# Fitting a minibinder to RspE

The binder covered a surface of RspE, a Pseudomonas type III secretion apparatus protein, that combined a long, largely hydrophobic helical face with the exposed edge of a β-strand. The 93-residue minibinder paired its first strand with that edge and laid side chains from its sheet and helix against the helical face.

Target sequence: MLTLRKIELHNGACGQPKVLITREMLAECVQSAQLLGSAQAQAEELLRQAAEHREEMLEQARLDFWSRAHAQLSAWERQRQTMCDSLEHYATSIASRAFHCLLEEVPPPKRLSALVKQLVATQIPPIKATLVCHPHEHEQIAQALARLGSTPWKLRPDDQIKPQSLLLETDEGDFRIDWASMREILFTGE

Starting binder: GSHSRSTRRLSFRIQMSVRQGGRSITVTFRFRFIYRRDGDRESVTVTINALITRRRPDGSVTEQRLSATFETPPSDVVRLIRRFVRRVKRAVR

A model of the two together, with the target as the first chain:
């Protein structure tokens, strides 16, 4: 029970504290208690909201991570399948061309031109590719590409590529062909 | 007199690779042809070695090897190569 009593303060030099709590002072104490309680409630609500927001952010980050992981695996599966689908045509076509060059005794410079022609004919890959060759063969290959008309490939010489070798680079993979030729023709006049 | 005989040899390598996000598959074929002609008779010995190399994102590498050798008339060479390449394709899948 709050009574409207006046409590007097003694302001003596000896430090005799005498407290007079006026009606106004009591009201101020009640206001301060209410302000503190309200501030505490607001702080508790802010902490709860922050925790809830953090959990939402973590859950969204988990979903984003798994979505990106799935997209990467799907892209990999598509690239792997594309490789498998082209593997038979590519390997068989190039091997067939090489075999016919053996039967016809085609000299090395013409074999390289025939190989370039076959690569273009197989359309692997038709977009954003660089054909890399040895510098000594650069002009020959450039002429072969020009005779085939418009191709989407750039041609770049590189002295780290062995003679009679081709590298077709793309952003996502490459195709390399090396001739390791033991071009031996044995004639016996028996 | 003796009849003419000839032998011709050719070796070459074809390599195919795809790469994505630390993963890769590389397929390497090594072909060796030995063509022999003795008069009207022709034969070809074909040796094919395939190596499938797989790299995983953790950097680990596994290898798988397939091979075939056949001796055949020249007219059958491409068909037999296609059969072997199909075998490799199934292994990549």
């Amino acid at each position: 029970m709050l009574t409207l009593r006046k409590i007097e303060l003694h302001n003596g030099a000896c430090g005799q504290p005498k407290v007079l709590i006026t009606r106004e002072m009591l009201a101020e104490c009640v206001q301060s208690a209410q302000l503190l309680g309200s501030a505490q409630a607001q702080a508790e609500e802010l902490l709860r909201q922050a925790a809830e927001h953090r959990e939402e952010m973590l859950e969204q980050a988990r979903l984003d991570f798994w979505s990106r992981a799935h997209a990467q695996l799907s892209a990999w599966e598509r690239q792997r399948q594309t490789m498998c689908d082209s593997l038979e045509h590519y390997a068989t076509s190039i091997a067939s061309r090489a075999f016919h060059c053996l039967l016809e005794e085609v000299p090395p410079p013409k074999r390289l031109s025939a190989l370039v022609k076959q690569l273009v004919a197989t359309q692997i890959p038709p977009i954003k590719a660089t054909l890399v060759c040895h510098p000594h063969e650069h002009e020959q290959i450039a002429q072969a590409l020009a005779r085939l008309g418009s191709t989407p490939w750039k041609l770049r010489p590189d002295d780290q590529i062995k003679p009679q070798s081709l590298l077709l680079e793309t952003d996502e993979g490459d195709f390399r062909i090396d001739w390791a030729s033991m071009r031996e023709i044995l004639f016996t006049g028996e | 007199g003796s009849h003419s005989r000839s032998t011709r040899r050719l070796s070459f390598r074809i390599q195919m690779s795809v790469r994505q996000g630390g993963r890769s598959i590389t397929v390497t074929f090594r072909f060796r042809f030995i063509y022999r002609r003795d008069g009207d008779r022709e034969s070809v010995t074909v040796t094919i070695n395939a190596l499938i190399t797989r790299r995983r994102p953790d950097g680990s590498v596994t290898e798988q090897r397939l091979s075939a050798t056949f001796e055949t008339p020249p007219s059958d060479v491409v068909r037999l190569i296609r059969r072997f390449v199909r075998r490799v394709k199934r292994a990549v899948r």

Each round mutated the incumbent, the best binder so far, and compared the result with it. All structures and effects on binding described here were computed, not measured in an experiment.

## Round 1

Mutating T to I at position 7 was predicted to improve binding. Early in the binder's first strand, T7 had only grazed target E184, I185 and L186. I7 formed backbone hydrogen bonding with target I185 and rested against F187, while binder S11 gained backbone pairing with target S181. A hydrophobic, strand-favoring side chain probably helped extend the shared sheet, although binder S17 lost a hydrogen bond to target D174. This design became the incumbent.

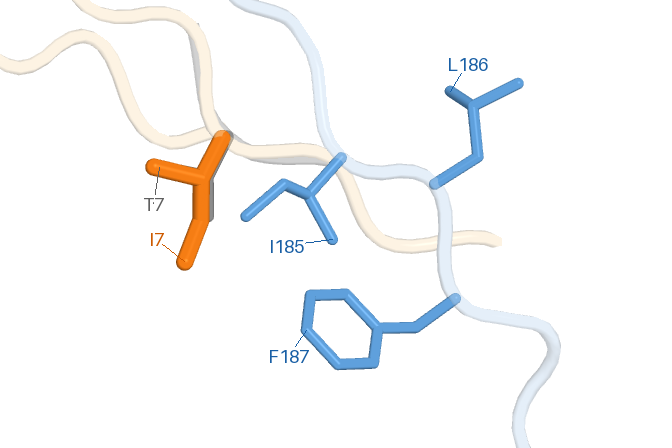
T to I at position 7 near target I185, L186 and F187, with the old side chain gray, the new one orange and target residues blue. The close-ups each come from a single predicted structure, whose polar contacts are dashed; the text follows the consensus of the predictions, so the two can differ.

## Round 2

With V to T at position 77 and V to A at position 92, predicted binding was weaker. Both sat in the binder's helix. T77 still touched target F99, but brought a hydroxyl to a nonpolar contact, and the smaller A92 largely gave up the valine's contact with target C84. Either change could have been responsible, and neither was kept.

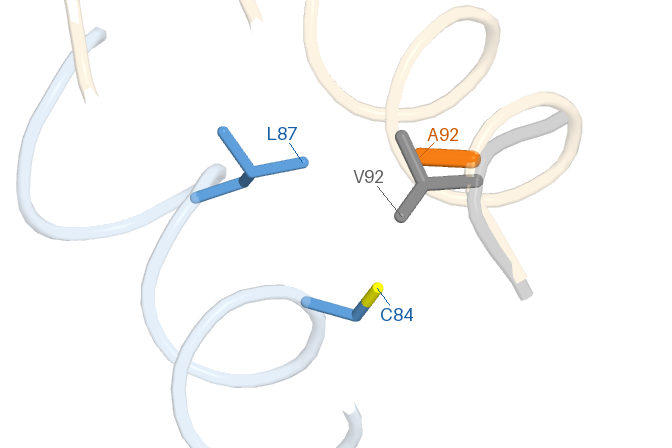
V to A at position 92, with target C84 and L87.

## Round 3

Changing L to F at position 10 left predicted binding about the same. In the first strand, the leucine had contacted target A98, L102 and W179. The ring kept L102 and reached M182 in place of the others, apparently an even exchange of hydrophobic contacts. The incumbent stayed.

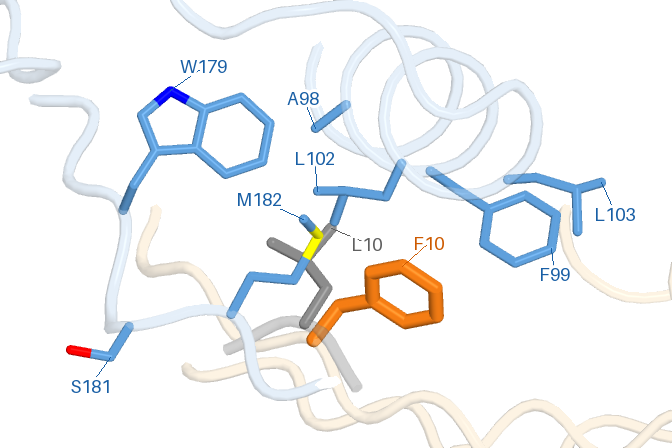
L to F at position 10, among target A98, L102, W179 and M182.

## Round 4

The mutation of M to L at position 16 was computed to be unfavorable. From the first strand, methionine had reached target M83, L87, Y90 and F175. Leucine lost M83, suggesting that a long, flexible chain fitted this hydrophobic patch better than a shorter, branched one. Elsewhere, a salt bridge to target E88 passed from binder R82 to K89. The methionine was retained.

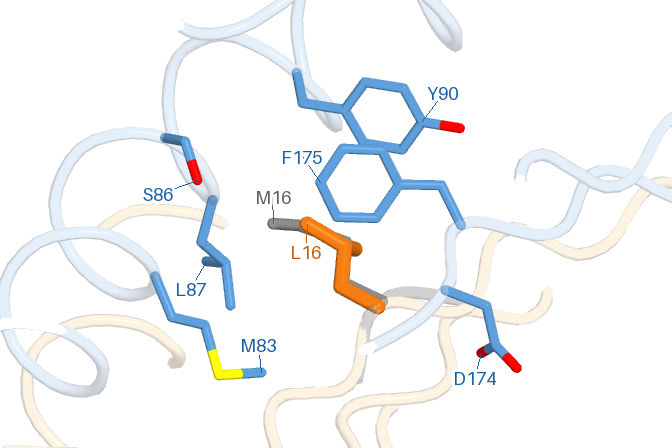
M to L at position 16, among target M83, L87, Y90 and F175.

## Round 5

Predicted binding was far weaker after Q to N at position 15 and F to L at position 31. Binder Q15 had paired its backbone with target R176, whereas N15 hardly met that strand. In the binder's second strand, L31 fell away from target A95, where the phenylalanine had rested. Asparagine's low strand propensity and the missing ring were both plausible causes. The pair was discarded.

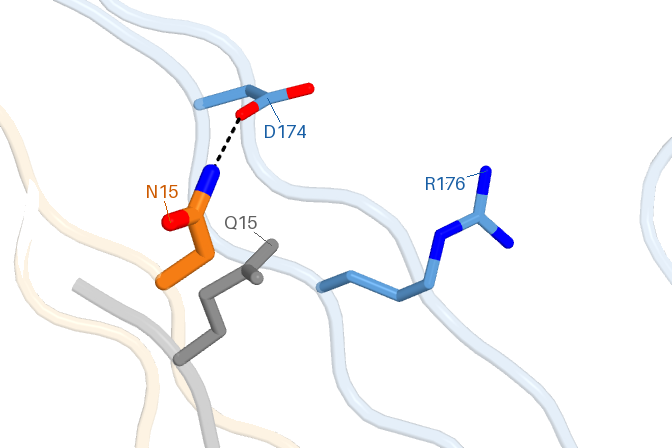
Q to N at position 15, beside target D174 and R176.

## Round 6

Together, L to G at position 10 and Q to R at position 20 were predicted to improve binding. Glycine surrendered the leucine's hydrophobic contacts, remaining only loosely near target L102, S181 and M182. At the far end of the same strand, R20 preserved the glutamine's contacts with target A75, W76 and Q79 and added hydrogen bonding to Q72. Binder R19 also gained a hydrogen bond to the backbone of target T170.

The new polar contacts may have helped, or glycine may have let the strand settle, but the gain could not be assigned to either mutation. Both entered the new incumbent.

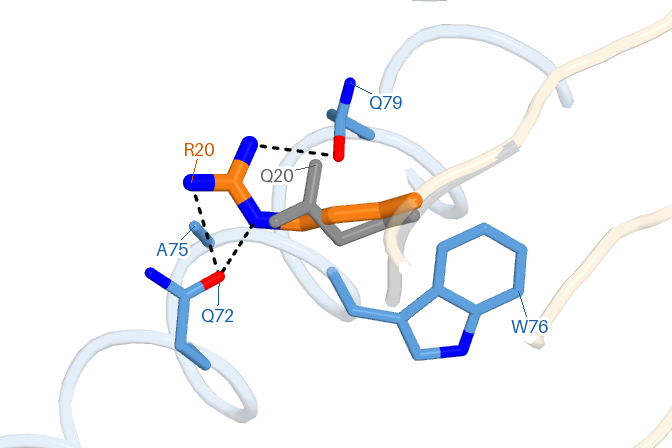
Q to R at position 20, with target Q72, A75, W76 and Q79.

## Round 7

Combining F to R at position 12 with R to N at position 19 was computed to be strongly unfavorable. Binder F12 had lain against target A95, A98 and W179; arginine touched I94 and A98, bringing charge into a hydrophobic site. N19 lost the arginine's salt bridge to target D174 and its hydrogen bonds to the T170 and E172 backbones. The binder shifted, and its H3, R5 and I7 came unpaired from the target. Either mutation might have unsettled the strand, and both were dropped.

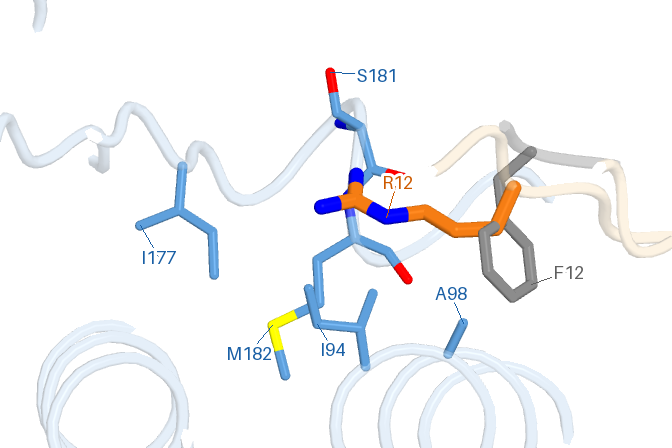
F to R at position 12 near target I94, A98 and I177, with the old binder laid onto the new pose.

## Round 8

R to Q at position 9 with R to K at position 20 made little difference to predicted binding. Binder Q9 preserved backbone pairing with target R183, an interaction that needs no particular side chain. K20 lost contact with target W76 and hydrogen bonding to Q72 and Q79, but formed a salt bridge with E172, perhaps in compensation. The incumbent was unchanged.

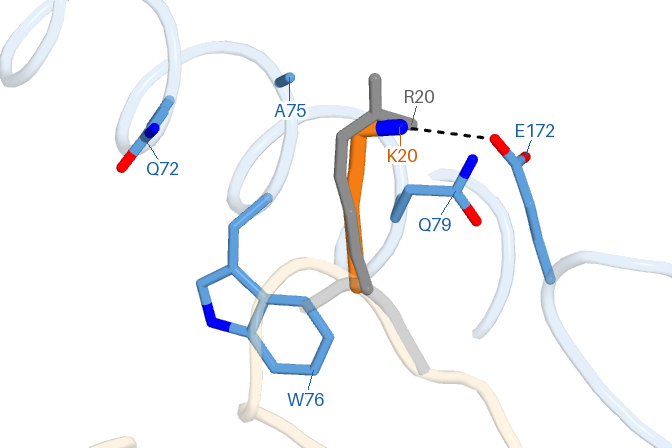
R to K at position 20, with target Q72, W76, Q79 and E172.

## Round 9

Replacing P with W at position 74 was computed to be roughly neutral. The proline, in the binder's helix, had only skimmed target F99 and L103. Tryptophan lay against both, but binder R19 lost its hydrogen bond to target T170. The added hydrophobic contact brought no net gain and was not adopted.

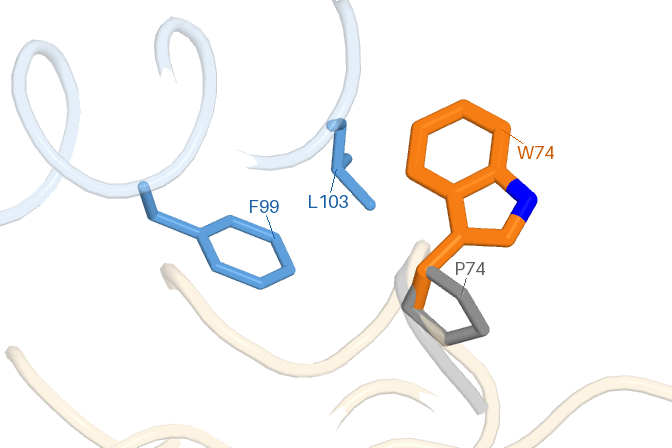
P to W at position 74, beside target F99 and L103.

## Round 10

Predicted binding held steady with R to W at position 13. This first-strand arginine had formed a salt bridge with target D178 while sitting near the like-charged R176. Tryptophan lay against both, hydrogen bonded to D178 and preserved the backbone pairing. Losing an attraction and a repulsion together may have balanced out. The arginine stayed.

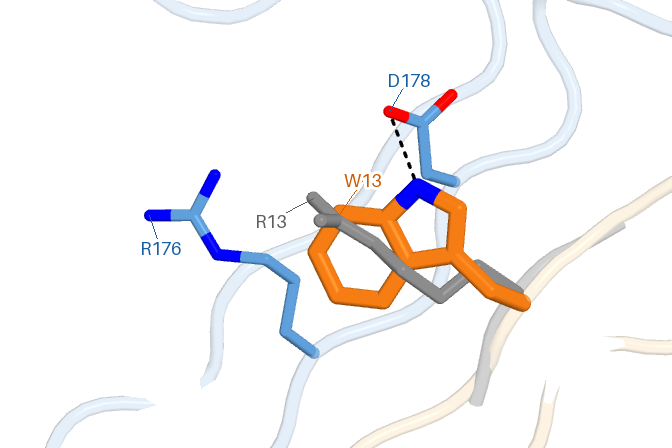
R to W at position 13, with target R176 and D178.

## Round 11

Mutating P to K at position 74 had no clear effect on predicted binding. Lysine leaned on target F99 more than proline had, presumably through its aliphatic stem. Since aromatic and charged replacements fared alike, this position appeared to contribute little, and proline remained.

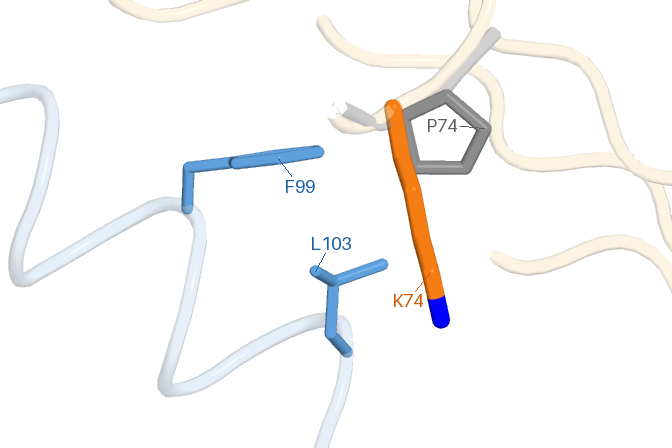
P to K at position 74, beside target F99 and L103.

## Round 12

V to W at position 92 left predicted binding essentially level. At the end of the binder's helix, tryptophan kept the valine's contact with target C84, lay against R80 and hydrogen bonded to its backbone. Possibly offsetting this, binder R19 lost contact with target T170 and G173, and binder I25 with target M83. The mutation was not carried forward.

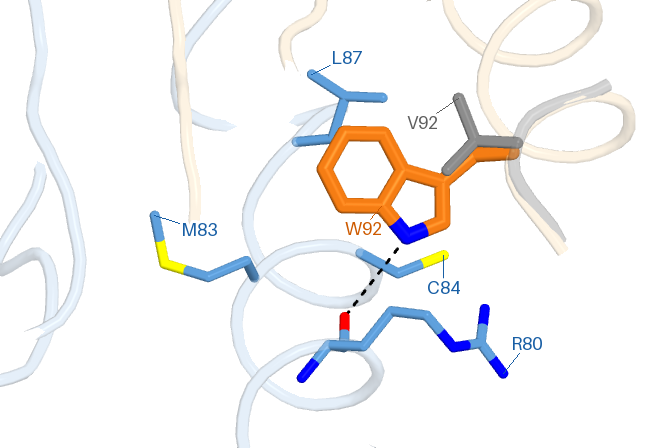
V to W at position 92, near target R80, M83, C84 and L87.

## Round 13

The pairing of S to N at position 11 and V to L at position 77 was computed to be about neutral. Like serine, binder N11 paired with the backbone of target A180 and S181 and made a further hydrogen bond to S181. L77 maintained the valine's hydrophobic contact with target F99. Each apparently did its predecessor's job, and the incumbent stood.

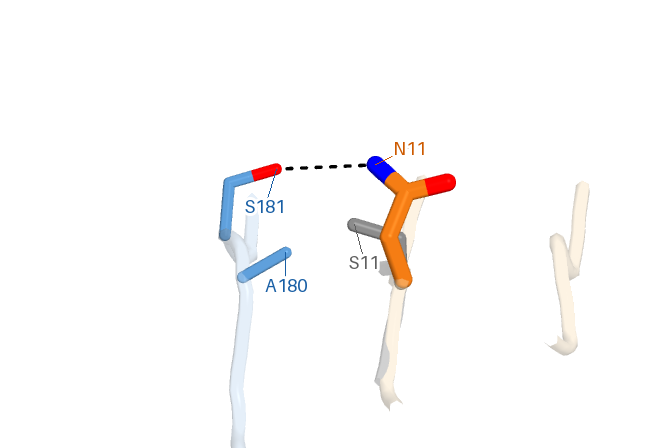
S to N at position 11, with target A180 and S181.

## Round 14

With R to H at position 20 and R to Q at position 93, predicted binding scarcely moved. Binder H20 still touched target A75, W76 and Q79 and hydrogen bonded to Q72, though no longer to Q79. At the binder's C-terminus, Q93 met target C84, which arginine had only brushed. Neither site seemed to need a full positive charge, but neither mutation was kept.

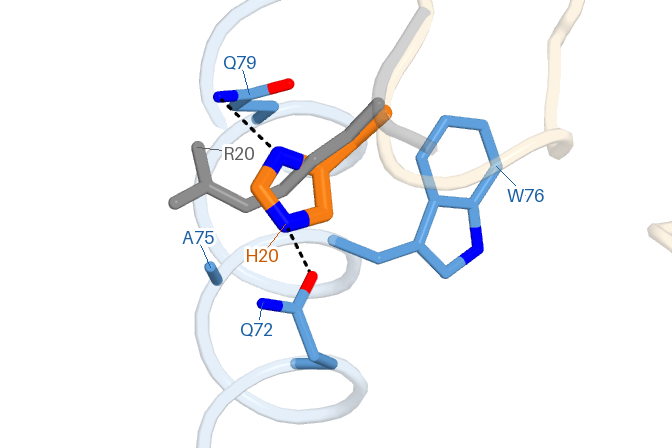
R to H at position 20, with target Q72, A75, W76 and Q79.

## Round 15

Introducing F to L at position 29 and R to M at position 93 was predicted to impair binding. In the binder's second strand, F29 had covered target L87 and A91; leucine only just reached A91, and binder V27 also lost target L87. M93 gained contact with target C84 and a backbone hydrogen bond to R80. The lost ring was the likelier cause, though it was not tested alone. Both mutations were set aside.

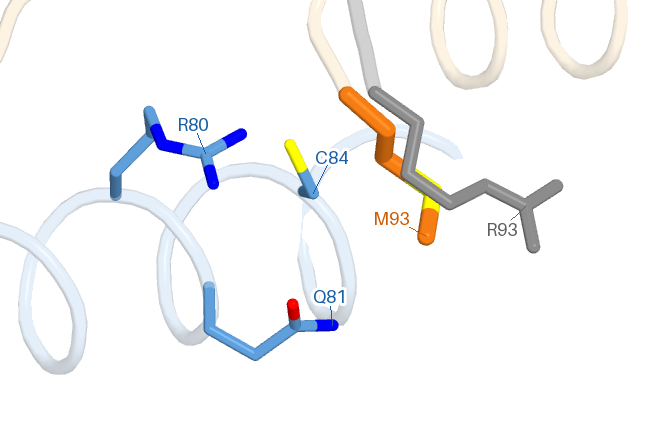
R to M at position 93, near target R80, Q81 and C84.

## Round 16

On its own, R to K at position 20 left predicted binding about unchanged. Lysine touched target W76 and Q79, but lacked the arginine's hydrogen bonds and made no salt bridge this time. Those hydrogen bonds therefore seemed dispensable, weakening them as an explanation for round 6. The incumbent was retained.

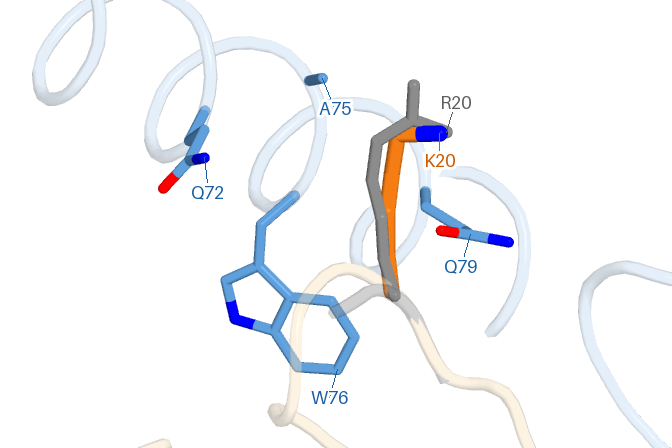
R to K at position 20, with target Q72, A75, W76 and Q79.

## Round 17

Changing Q to M at position 15 was computed to be close to neutral. Methionine preserved the glutamine's backbone hydrogen bonds to target Y90 and R176 and added contact with D174 and R176. Compared with round 5, this suggested that maintaining the strand pairing mattered more than having an amide side chain. Glutamine stayed.

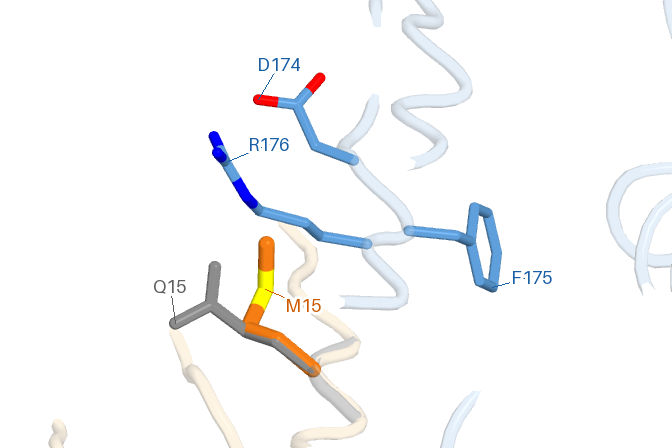
Q to M at position 15, beside target D174, F175 and R176.

## The final design

The best design came from round 6 and carried T to I at position 7, L to G at position 10 and Q to R at position 20. Its predicted binding was far stronger than the starting binder's, and its interface was modelled with confidence.

Final binder: GSHSRSIRRGSFRIQMSVRRGGRSITVTFRFRFIYRRDGDRESVTVTINALITRRRPDGSVTEQRLSATFETPPSDVVRLIRRFVRRVKRAVR

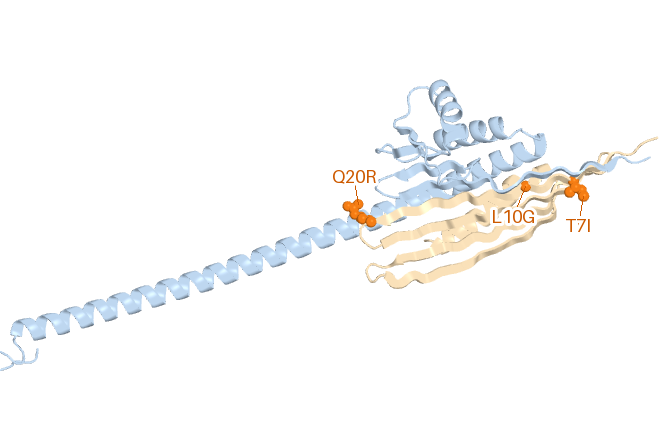
The final complex, with the target pale blue, the binder pale orange and side chains that differ from the start as orange spheres.

## What RspE wants from a binder

The predictions favored extended backbone pairing along the target's edge from E172 to G189, with isoleucine at binder position 7 against target F187. On the helical face they favored hydrophobic side chains with enough reach, most directly methionine over leucine at binder position 16.

Paired mutations gave less certain support for keeping binder F12, F29 and F31 against the target surface from L87 to A98, binder R19 beside target D174, and nonpolar residues at binder positions 77 and 92. Binder positions 9, 10, 11, 13, 20 and 74 tolerated variety, and added bulk at 74 or 92 brought no predicted benefit.

The changes to avoid, judging by the designs with weaker predicted binding, were shrinking the side chains that cover the helix, placing charge in the hydrophobic site at binder position 12, and putting asparagine at binder positions 15 or 19, where it accompanied a loss of strand pairing.